Nanobody substitutions against ribonuclease VapC

The target is the bacterial ribonuclease VapC: MIFVDASALIAIITGEPGADLLADRLESDVDRLCSAMSVWETVAGLSRSYSFAPAAAQLHVERFRAALRLRLVVMGEVEMNLALEAYGRYGRGCHKAALNMGNCFAYGCARAHGARLLYLGEDFAQTDLAWAE

The starting nanobody, numbered sequentially along its chain: EVQLVESGGGLVQPGGSLRLSCAASGGIDSLSMMGWFRQAPGKEREFVAAIIWADGSTAYADSVKGRFTISADNSKNTAYLQMNSLKPEDTAVYYCAKLGILRGPDWGQGTLVTVSS

Computed backbone of the complex, before any changes:
């Protein structure tokens, strides 16, 4: 079970360095999760980084989710409490990981479902959800 | 891998029209999104237009809405960009892209469009 952070989605869609490894990891597990926040952050990142019109970015992300069967999980009280715990442990001003709100909710959703977290970059690498092969 | 070859670029006066073509060598699946991007000198590459191969759904940058039309001919594995009412600010290298799902975009070589008096 894999929860897919926006950083990984952006990297795969745009073909950034390291994207092939992320795509391999995503293909290795058919039980794939995302959240409304991860989708929103992916659309925003594509728009900012590649000058996509927001509608075009949204269309592409919707196709990605359908093709890979990403299940949209609810961010409820359990996910909120785990995101707040992550903020207190790994948040900006508390830890070198310096997790922002989106990072904390990706962490919380992954924890709530017992999922591995798929990400790109150093933020989550400094947490107890760091990817290990 | 898909190879993409753009054609139809050139010099045109303001208010003129051009039609760009993007021929794909190899299969384009029904989930593919074909896009046109452009890069003016000293600027970042920017989105122009996209079309979903299967259903013909389109999206456009605000700067080209009403002037540019993207289309596809699935029988020829070709996407087109009809550019009308061209302006000097449309001067750029235009790139075709196949926007894949799991793997990053496949890019064409680019075709130069110059809009000048």
């Amino acid at each position: 079970m894999i929860f897919v952070d926006a950083s990984a989605l952006i990297a795969i869609i745009t073909g950034e360095p390291g994207a092939d490894l992320l795509a391999d990891r995503l293909e290795s597990d058919v039980d794939r999760l995302c959240s409304a926040m991860s989708v929103w952050e992916t659309v925003a990142g594509l728009s900012r980084s590649y000058s996509f019109a927001p509608a075009a970015a949204q269309l592409h992300v919707e196709r990605f989710r359908a093709a890979l069967r990403l299940r949209l999980v609810v961010m409820g009280e359990v996910e909120m409490n785990l995101a707040l715990e992550a903020y207190g442990r790994y948040g900006r001003g508390c830890h070198k990981a310096a997790l922002n709100m989106g990072n904390c909710f990706a962490y919380g959703c992954a924890r709530a479902h017992g999922a591995r977290l798929l990400y790109l970059g150093e933020d989550f690498a400094q947490t107890d959800l760091a990817w290990a092969e | 891998e898909v190879q993409l070859v753009e054609s139809g670029g050139g010099l045109v006066q303001p208010g003129g029209s051009l039609r760009l073509s993007c021929a794909a060598s190899g299969g384009i699946d029904s989930l593919s999104m074909m896009g046109w991007f452009r890069q003016a000198p000293g600027k970042e590459r920017e989105f122009v237009a996209a079309i979903i191969w299967a259903d013909g759904s389109t999206a456009y940058a605000d700067s080209v809405k009403g002037r540019f039309t993207i289309s596809a001919d699935n029988s020829k594995n070709t996407a087109y960009l009809q550019m009308n009412s061209l302006k000097p600010e449309d001067t750029a290298v235009y790139y075709c892209a196949k926007l894949g799902i799991l793997r990053g975009p496949d890019w064409g070589q680019g075709t130069l469009v110059t809009v000048s008096s």

All structures and effects on binding described here come from computation, not experiment.

Mutant 1. Predicted effect on affinity of Ile101→Val, in CDR3: essentially none. The shorter side chain loses the target's Arg63 but still nestles against Phe64, Ala67 and Leu68, suggesting that this greasy patch matters more. The starting design remains the reference.

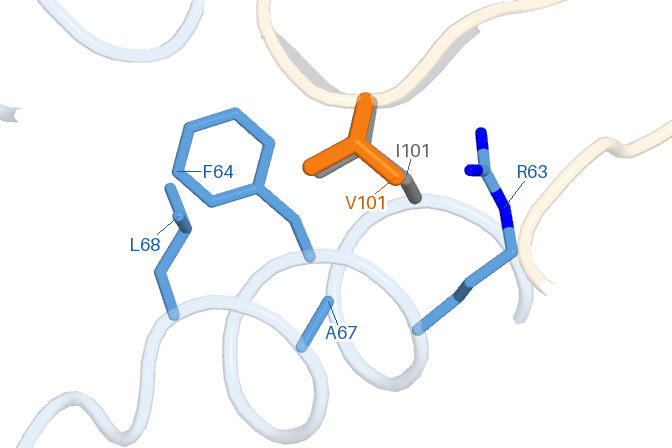
Ile101→Val beside target Arg63, Phe64, Ala67 and Leu68, with the old side chain gray, the new one orange and target residues blue. The close-ups each come from a single predicted structure, whose polar contacts are dashed; the text goes by what most predictions agree on, which may be fewer bonds.

Mutant 2. With Pro105→Ala in CDR3, the binder's predicted hold loosens. Proline rests against the target's Thr14, whereas the mutant cannot be placed reliably. The ring may help by stiffening the loop, and it stays.

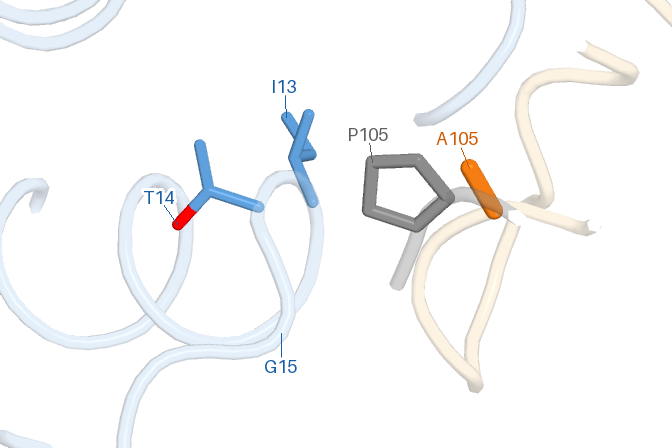
Pro105→Ala near target Ile13, Thr14 and Gly15.

Mutant 3. If Leu31→Phe/Gly100→Val is engineered into CDR1 and CDR3, the target is expected to find the binder a looser partner. The original residues make backbone hydrogen bonds to target Arg63 and His60, respectively. Added bulk might disturb these, but the mutant's placement is uncertain and neither substitution can be blamed alone. Both are dropped.

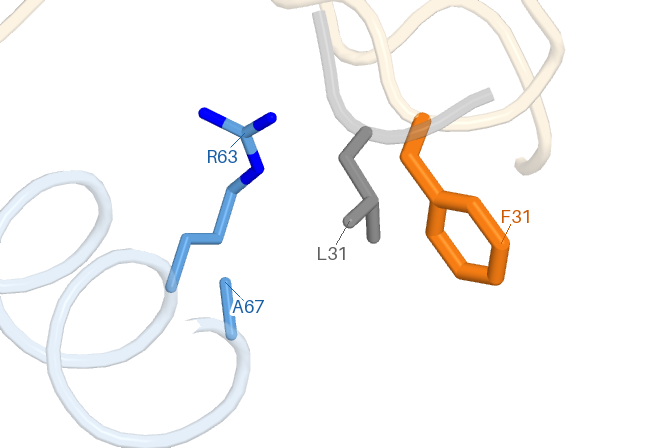
Leu31→Phe laid onto the earlier pose, with target Arg63 and Ala67.

Mutant 4. Expected effect on affinity of Ser32→Gln, in CDR1: about neutral. Serine only grazes the target's Arg63, so there is little to lose, though the model leaves glutamine's contacts in doubt. The reference stands.

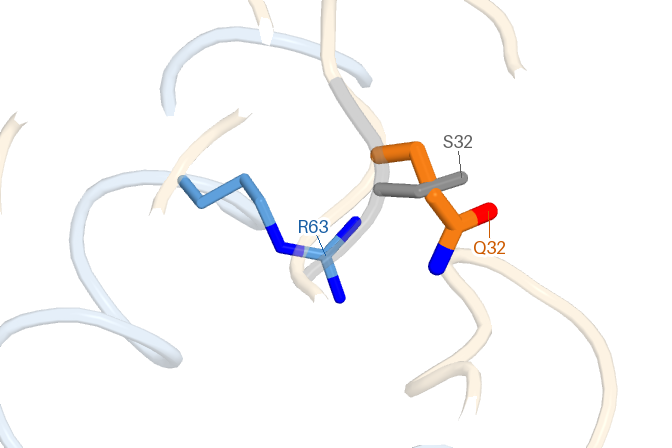
Ser32→Gln near target Arg63.

Mutant 5. With Ile52→His in CDR2, the modelled hold is about the same. Isoleucine leans on target Leu59 and Arg63; histidine leaves Leu59 but stays against Arg63 and hydrogen-bonds to it. The polar gain plausibly offsets the hydrophobic loss, and isoleucine is retained.

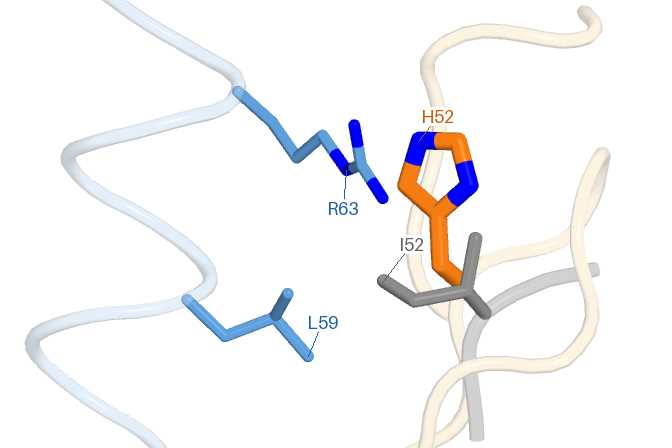
Ile52→His with target Leu59 and Arg63.

Mutant 6. Given Leu99→Lys in CDR3, the binder is predicted to be a far tighter partner. Leucine merely brushes target Phe52, His60 and Arg63. Lysine lies along target Ile13, Thr14 and Gly15 and hydrogen-bonds to the backbone of Ile12. This helix end probably suits a long chain tipped with a positive hydrogen-bond donor.

The binder also shifts: its Met33 and Ile52 take over target Phe52 from framework Phe37 and Phe47, Met33 leaves target His60, and Leu31 settles against target Arg63. This mutant becomes the reference.

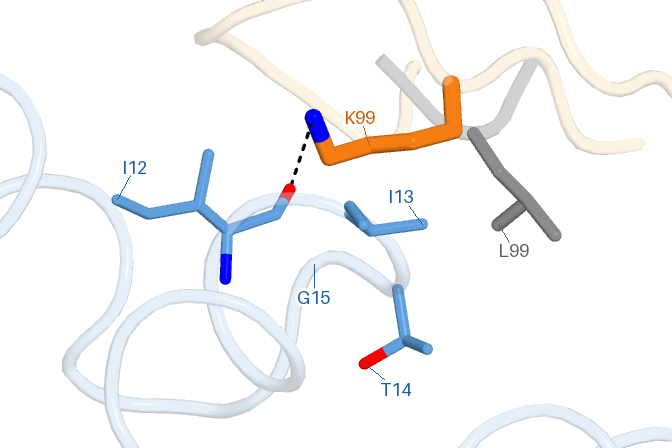
Leu99→Lys, with the old binder laid onto the new pose, beside target Ile12, Ile13, Thr14 and Gly15.

Mutant 7. Computed effect on affinity of Arg103→Leu/Gly104→Tyr, in CDR3: strongly detrimental. Arginine forms salt bridges with target Asp20, Asp24 and Glu27, bonds to Asp20's backbone and touches Ala23. Leucine finds no lasting contact, while tyrosine presses against Asp20, which glycine only skims. Abandoning the acidic patch is a likely cost, although the two substitutions are not separated. Neither is kept.

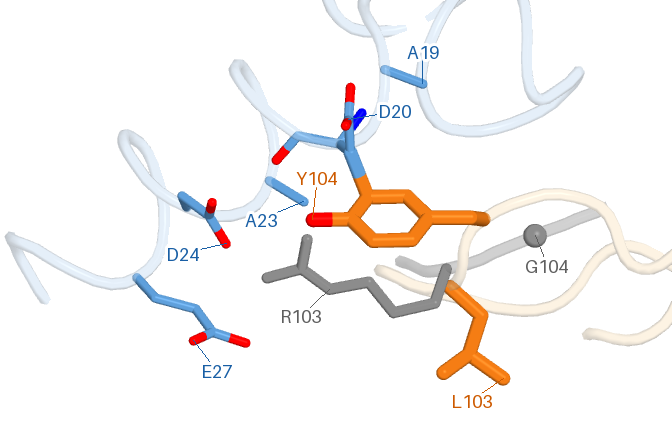
Arg103→Leu/Gly104→Tyr near target Asp20, Ala23, Asp24 and Glu27.

Mutant 8. With Arg103→Glu, the predicted hold weakens. The salt bridges vanish and no stable contact replaces them, presumably because a negative side chain is repelled by the target's Asp20, Asp24 and Glu27. The reference keeps its arginine.

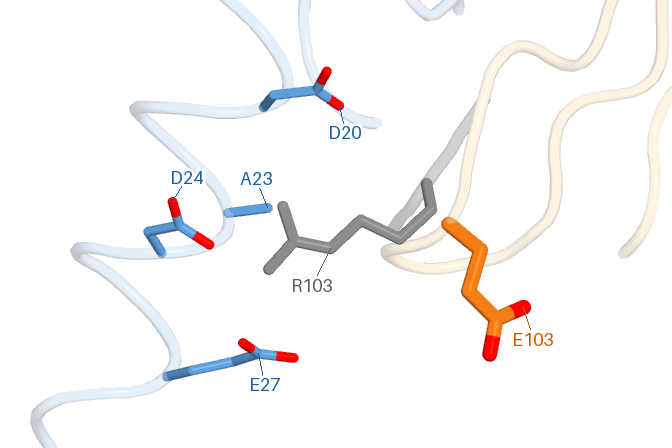
Arg103→Glu with target Asp20, Ala23, Asp24 and Glu27.

Mutant 9. If Ile101→Leu/Arg103→Tyr is introduced, the target is expected to find the binder a much tighter partner. Leu101 adds target Ala67 to the Phe64 and Leu68 that isoleucine reaches in this pose. Tyr103 gives up the salt bridges but spreads across target Asp20, Ala23, Asp24 and Glu27, hydrogen-bonding to the last two. The binder's Gly104 also gains a backbone hydrogen bond to Asp20, and its Leu31 reaches Ala67.

An acidic patch thus seems to accept a neutral ring bearing a donor. The credit cannot be divided, and both substitutions enter the reference.

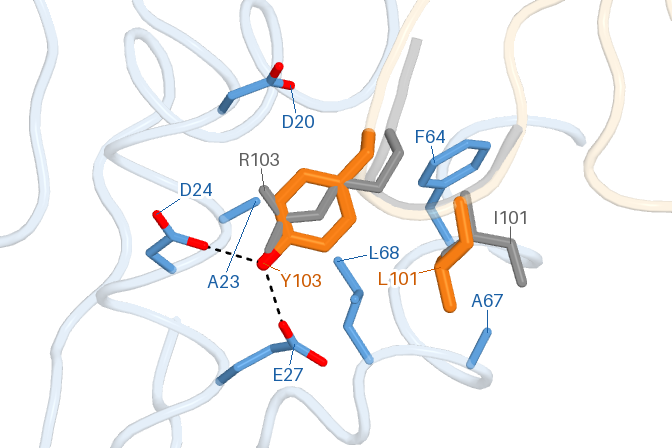
Ile101→Leu/Arg103→Tyr with target Asp20, Ala23, Asp24, Glu27, Phe64, Ala67 and Leu68.

Mutant 10. Predicted effect on affinity of Ala59→Gly, in CDR2: beneficial. Alanine sits against target Ser51 and Phe52, while glycine only lightly meets these and Tyr50. The contacts do not explain the gain; removing the methyl group may relieve crowding. Gly59 joins the reference.

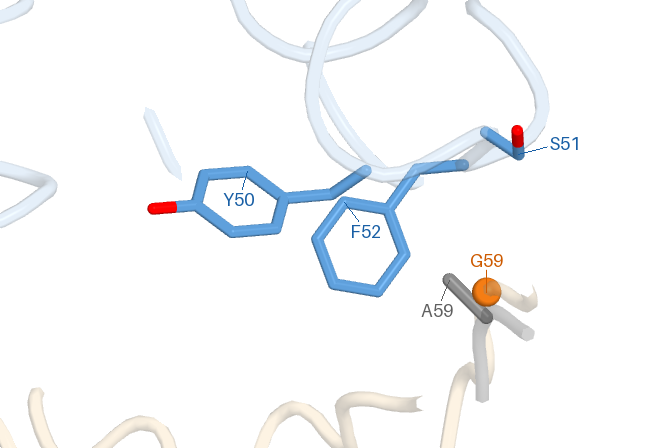
Ala59→Gly beside target Tyr50, Ser51 and Phe52.

Mutant 11. With Asp55→Asn/Tyr103→Leu, the modelled hold loosens sharply. In CDR2, neutral asparagine forfeits aspartate's salt bridge to target Arg63 and only skirts Arg63 and Leu59. Leu103 again fails to engage the acidic patch, and the bond from binder Gly104 to target Asp20 disappears. Either substitution could contribute, and both are discarded.

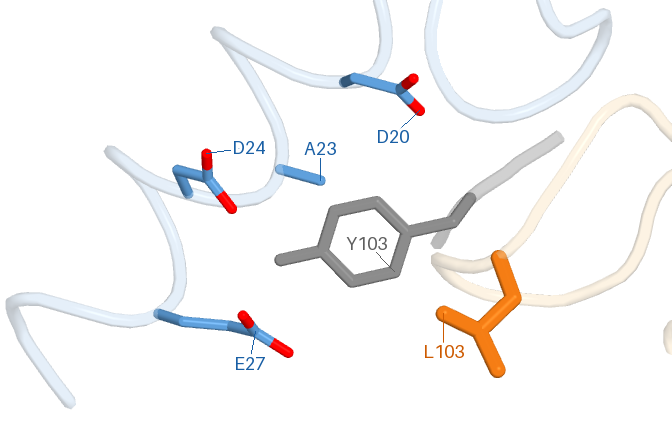
Tyr103→Leu near target Asp20, Ala23, Asp24 and Glu27.

Mutant 12. Carrying Tyr103→Ser, the binder is expected to be a looser partner. Serine keeps a hydroxyl but makes no persistent contact, and binder Gly104 again loses its bond to target Asp20. A donor here apparently needs the reach of tyrosine or arginine. Tyr103 stays.

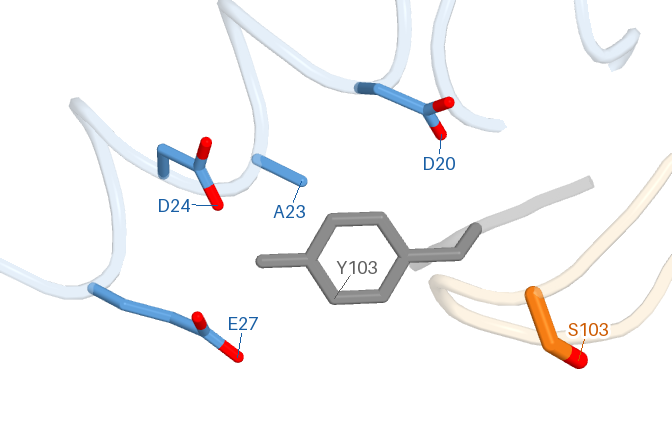
Tyr103→Ser with target Asp20, Ala23, Asp24 and Glu27.

Mutant 13. Computed effect on affinity of Met33→Trp/Ile52→Tyr, in CDR1 and CDR2: severely detrimental. Position 33 leaves target Tyr50 and Phe52 to touch Thr14 and hydrogen-bond to Ile13's backbone. Position 52 keeps target His60 but loses Phe52. Binder Ser57 gains a hydrogen bond to His60 and Leu102 reaches target Phe64, yet Leu31 loses target Arg63, Phe64 and Ala67. Together the rings may be too bulky, and the reference is unchanged.

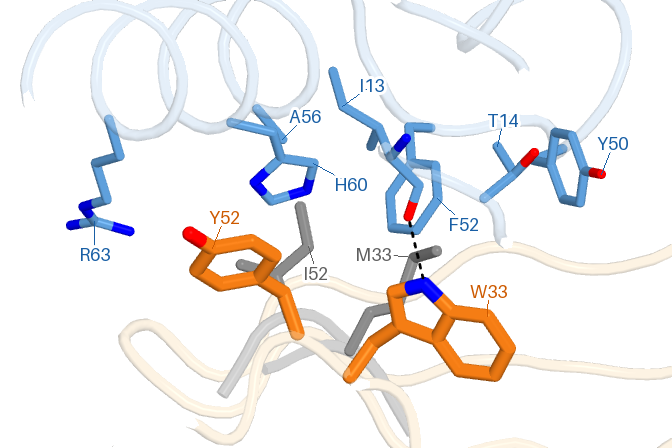
Met33→Trp/Ile52→Tyr among target Ile13, Thr14, Tyr50, Phe52, His60 and Arg63.

Mutant 14. With Lys99→Pro, the predicted hold slackens greatly. Proline touches target Tyr50 in place of the Ile12–Gly15 stretch, and the binder shifts. Its Leu31 and Met33 find target His60, and Met33 also meets Leu46, but Leu31 and Leu101 lose target Ala67, and Leu101 loses Phe64. Like leucine, proline lacks a side-chain donor, supporting the idea that lysine anchors the pose. Lys99 remains.

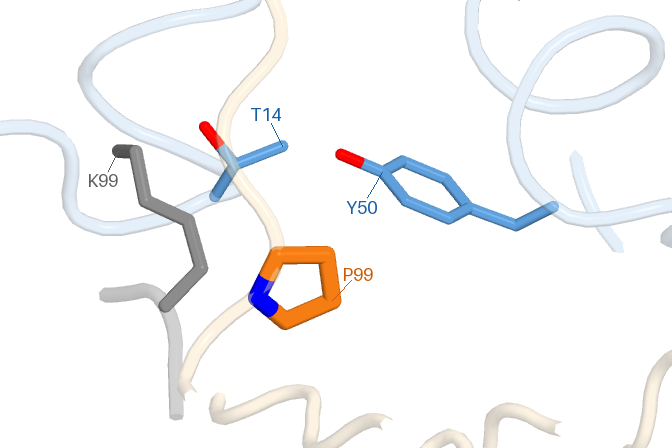
Lys99→Pro, with the old binder laid onto the new pose, near target Thr14 and Tyr50.

Mutant 15. If Ser32→Thr is built in, the target is expected to find the binder much the same partner. Both residues make only glancing contact with target His60, consistent with a peripheral position. The reference keeps serine.

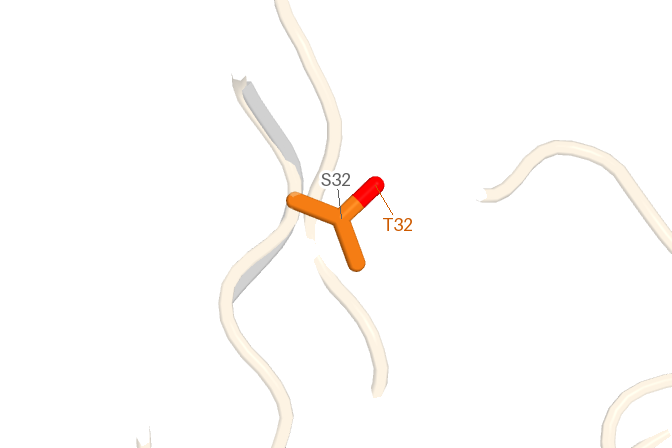
Ser32→Thr, with no target residue close enough to be drawn.

Mutant 16. Expected effect on affinity of Leu31→Thr: negligible. Threonine retains target Phe64 but loses Arg63 and Ala67, so those two contacts seem dispensable at this position. Leucine is retained.

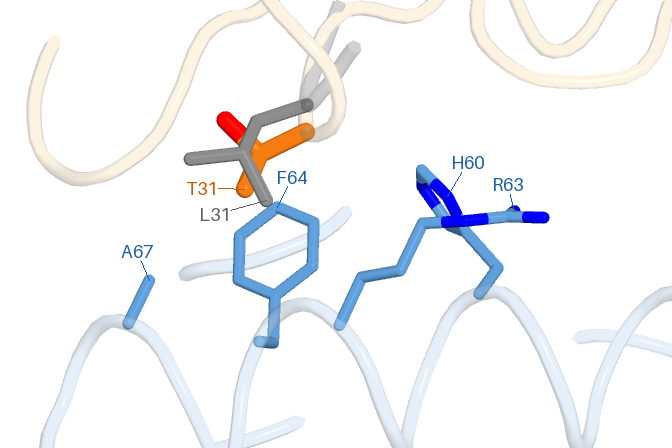
Leu31→Thr with target His60, Arg63, Phe64 and Ala67.

The best design is mutant 10, carrying Ala59→Gly/Leu99→Lys/Ile101→Leu/Arg103→Tyr. Its interface is modelled with confidence, and it is predicted to bind far better than the starting nanobody.

Its sequence is: EVQLVESGGGLVQPGGSLRLSCAASGGIDSLSMMGWFRQAPGKEREFVAAIIWADGSTGYADSVKGRFTISADNSKNTAYLQMNSLKPEDTAVYYCAKKGLLYGPDWGQGTLVTVSS

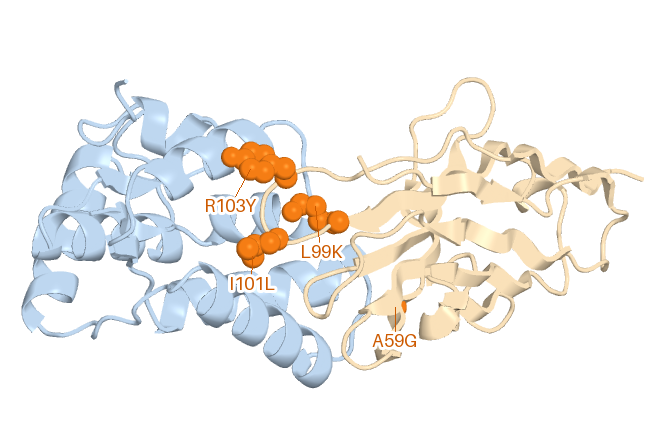
The final complex, with the target pale blue, the binder pale orange and side chains that differ from the start as orange spheres.

Against VapC, the predictions favor an interface led by CDR3. Binder position 99 prefers lysine, reaching the backbone of target Ile12, over leucine or proline. Position 103 wants a long hydrogen-bond donor for target Asp20, Asp24 and Glu27: tyrosine appears in the best design and arginine also engages, while glutamate, serine and both leucine-bearing mutants fare worse. Aliphatic residues at 101 and 102 cover the hydrophobic surface around target Leu68, and proline is preferred to alanine at 105.

Outside CDR3, the predictions favor glycine at binder position 59. They also support keeping Met33 and Ile52 against target Phe52 and Asp55 paired with target Arg63, although that support comes from double mutants. Positions 31 and 32 tolerate threonine. The changes to avoid are paired bulky substitutions at 33 and 52 or at 31 and 100, and any that release the target's Ile12–Gly15 stretch or its acidic patch.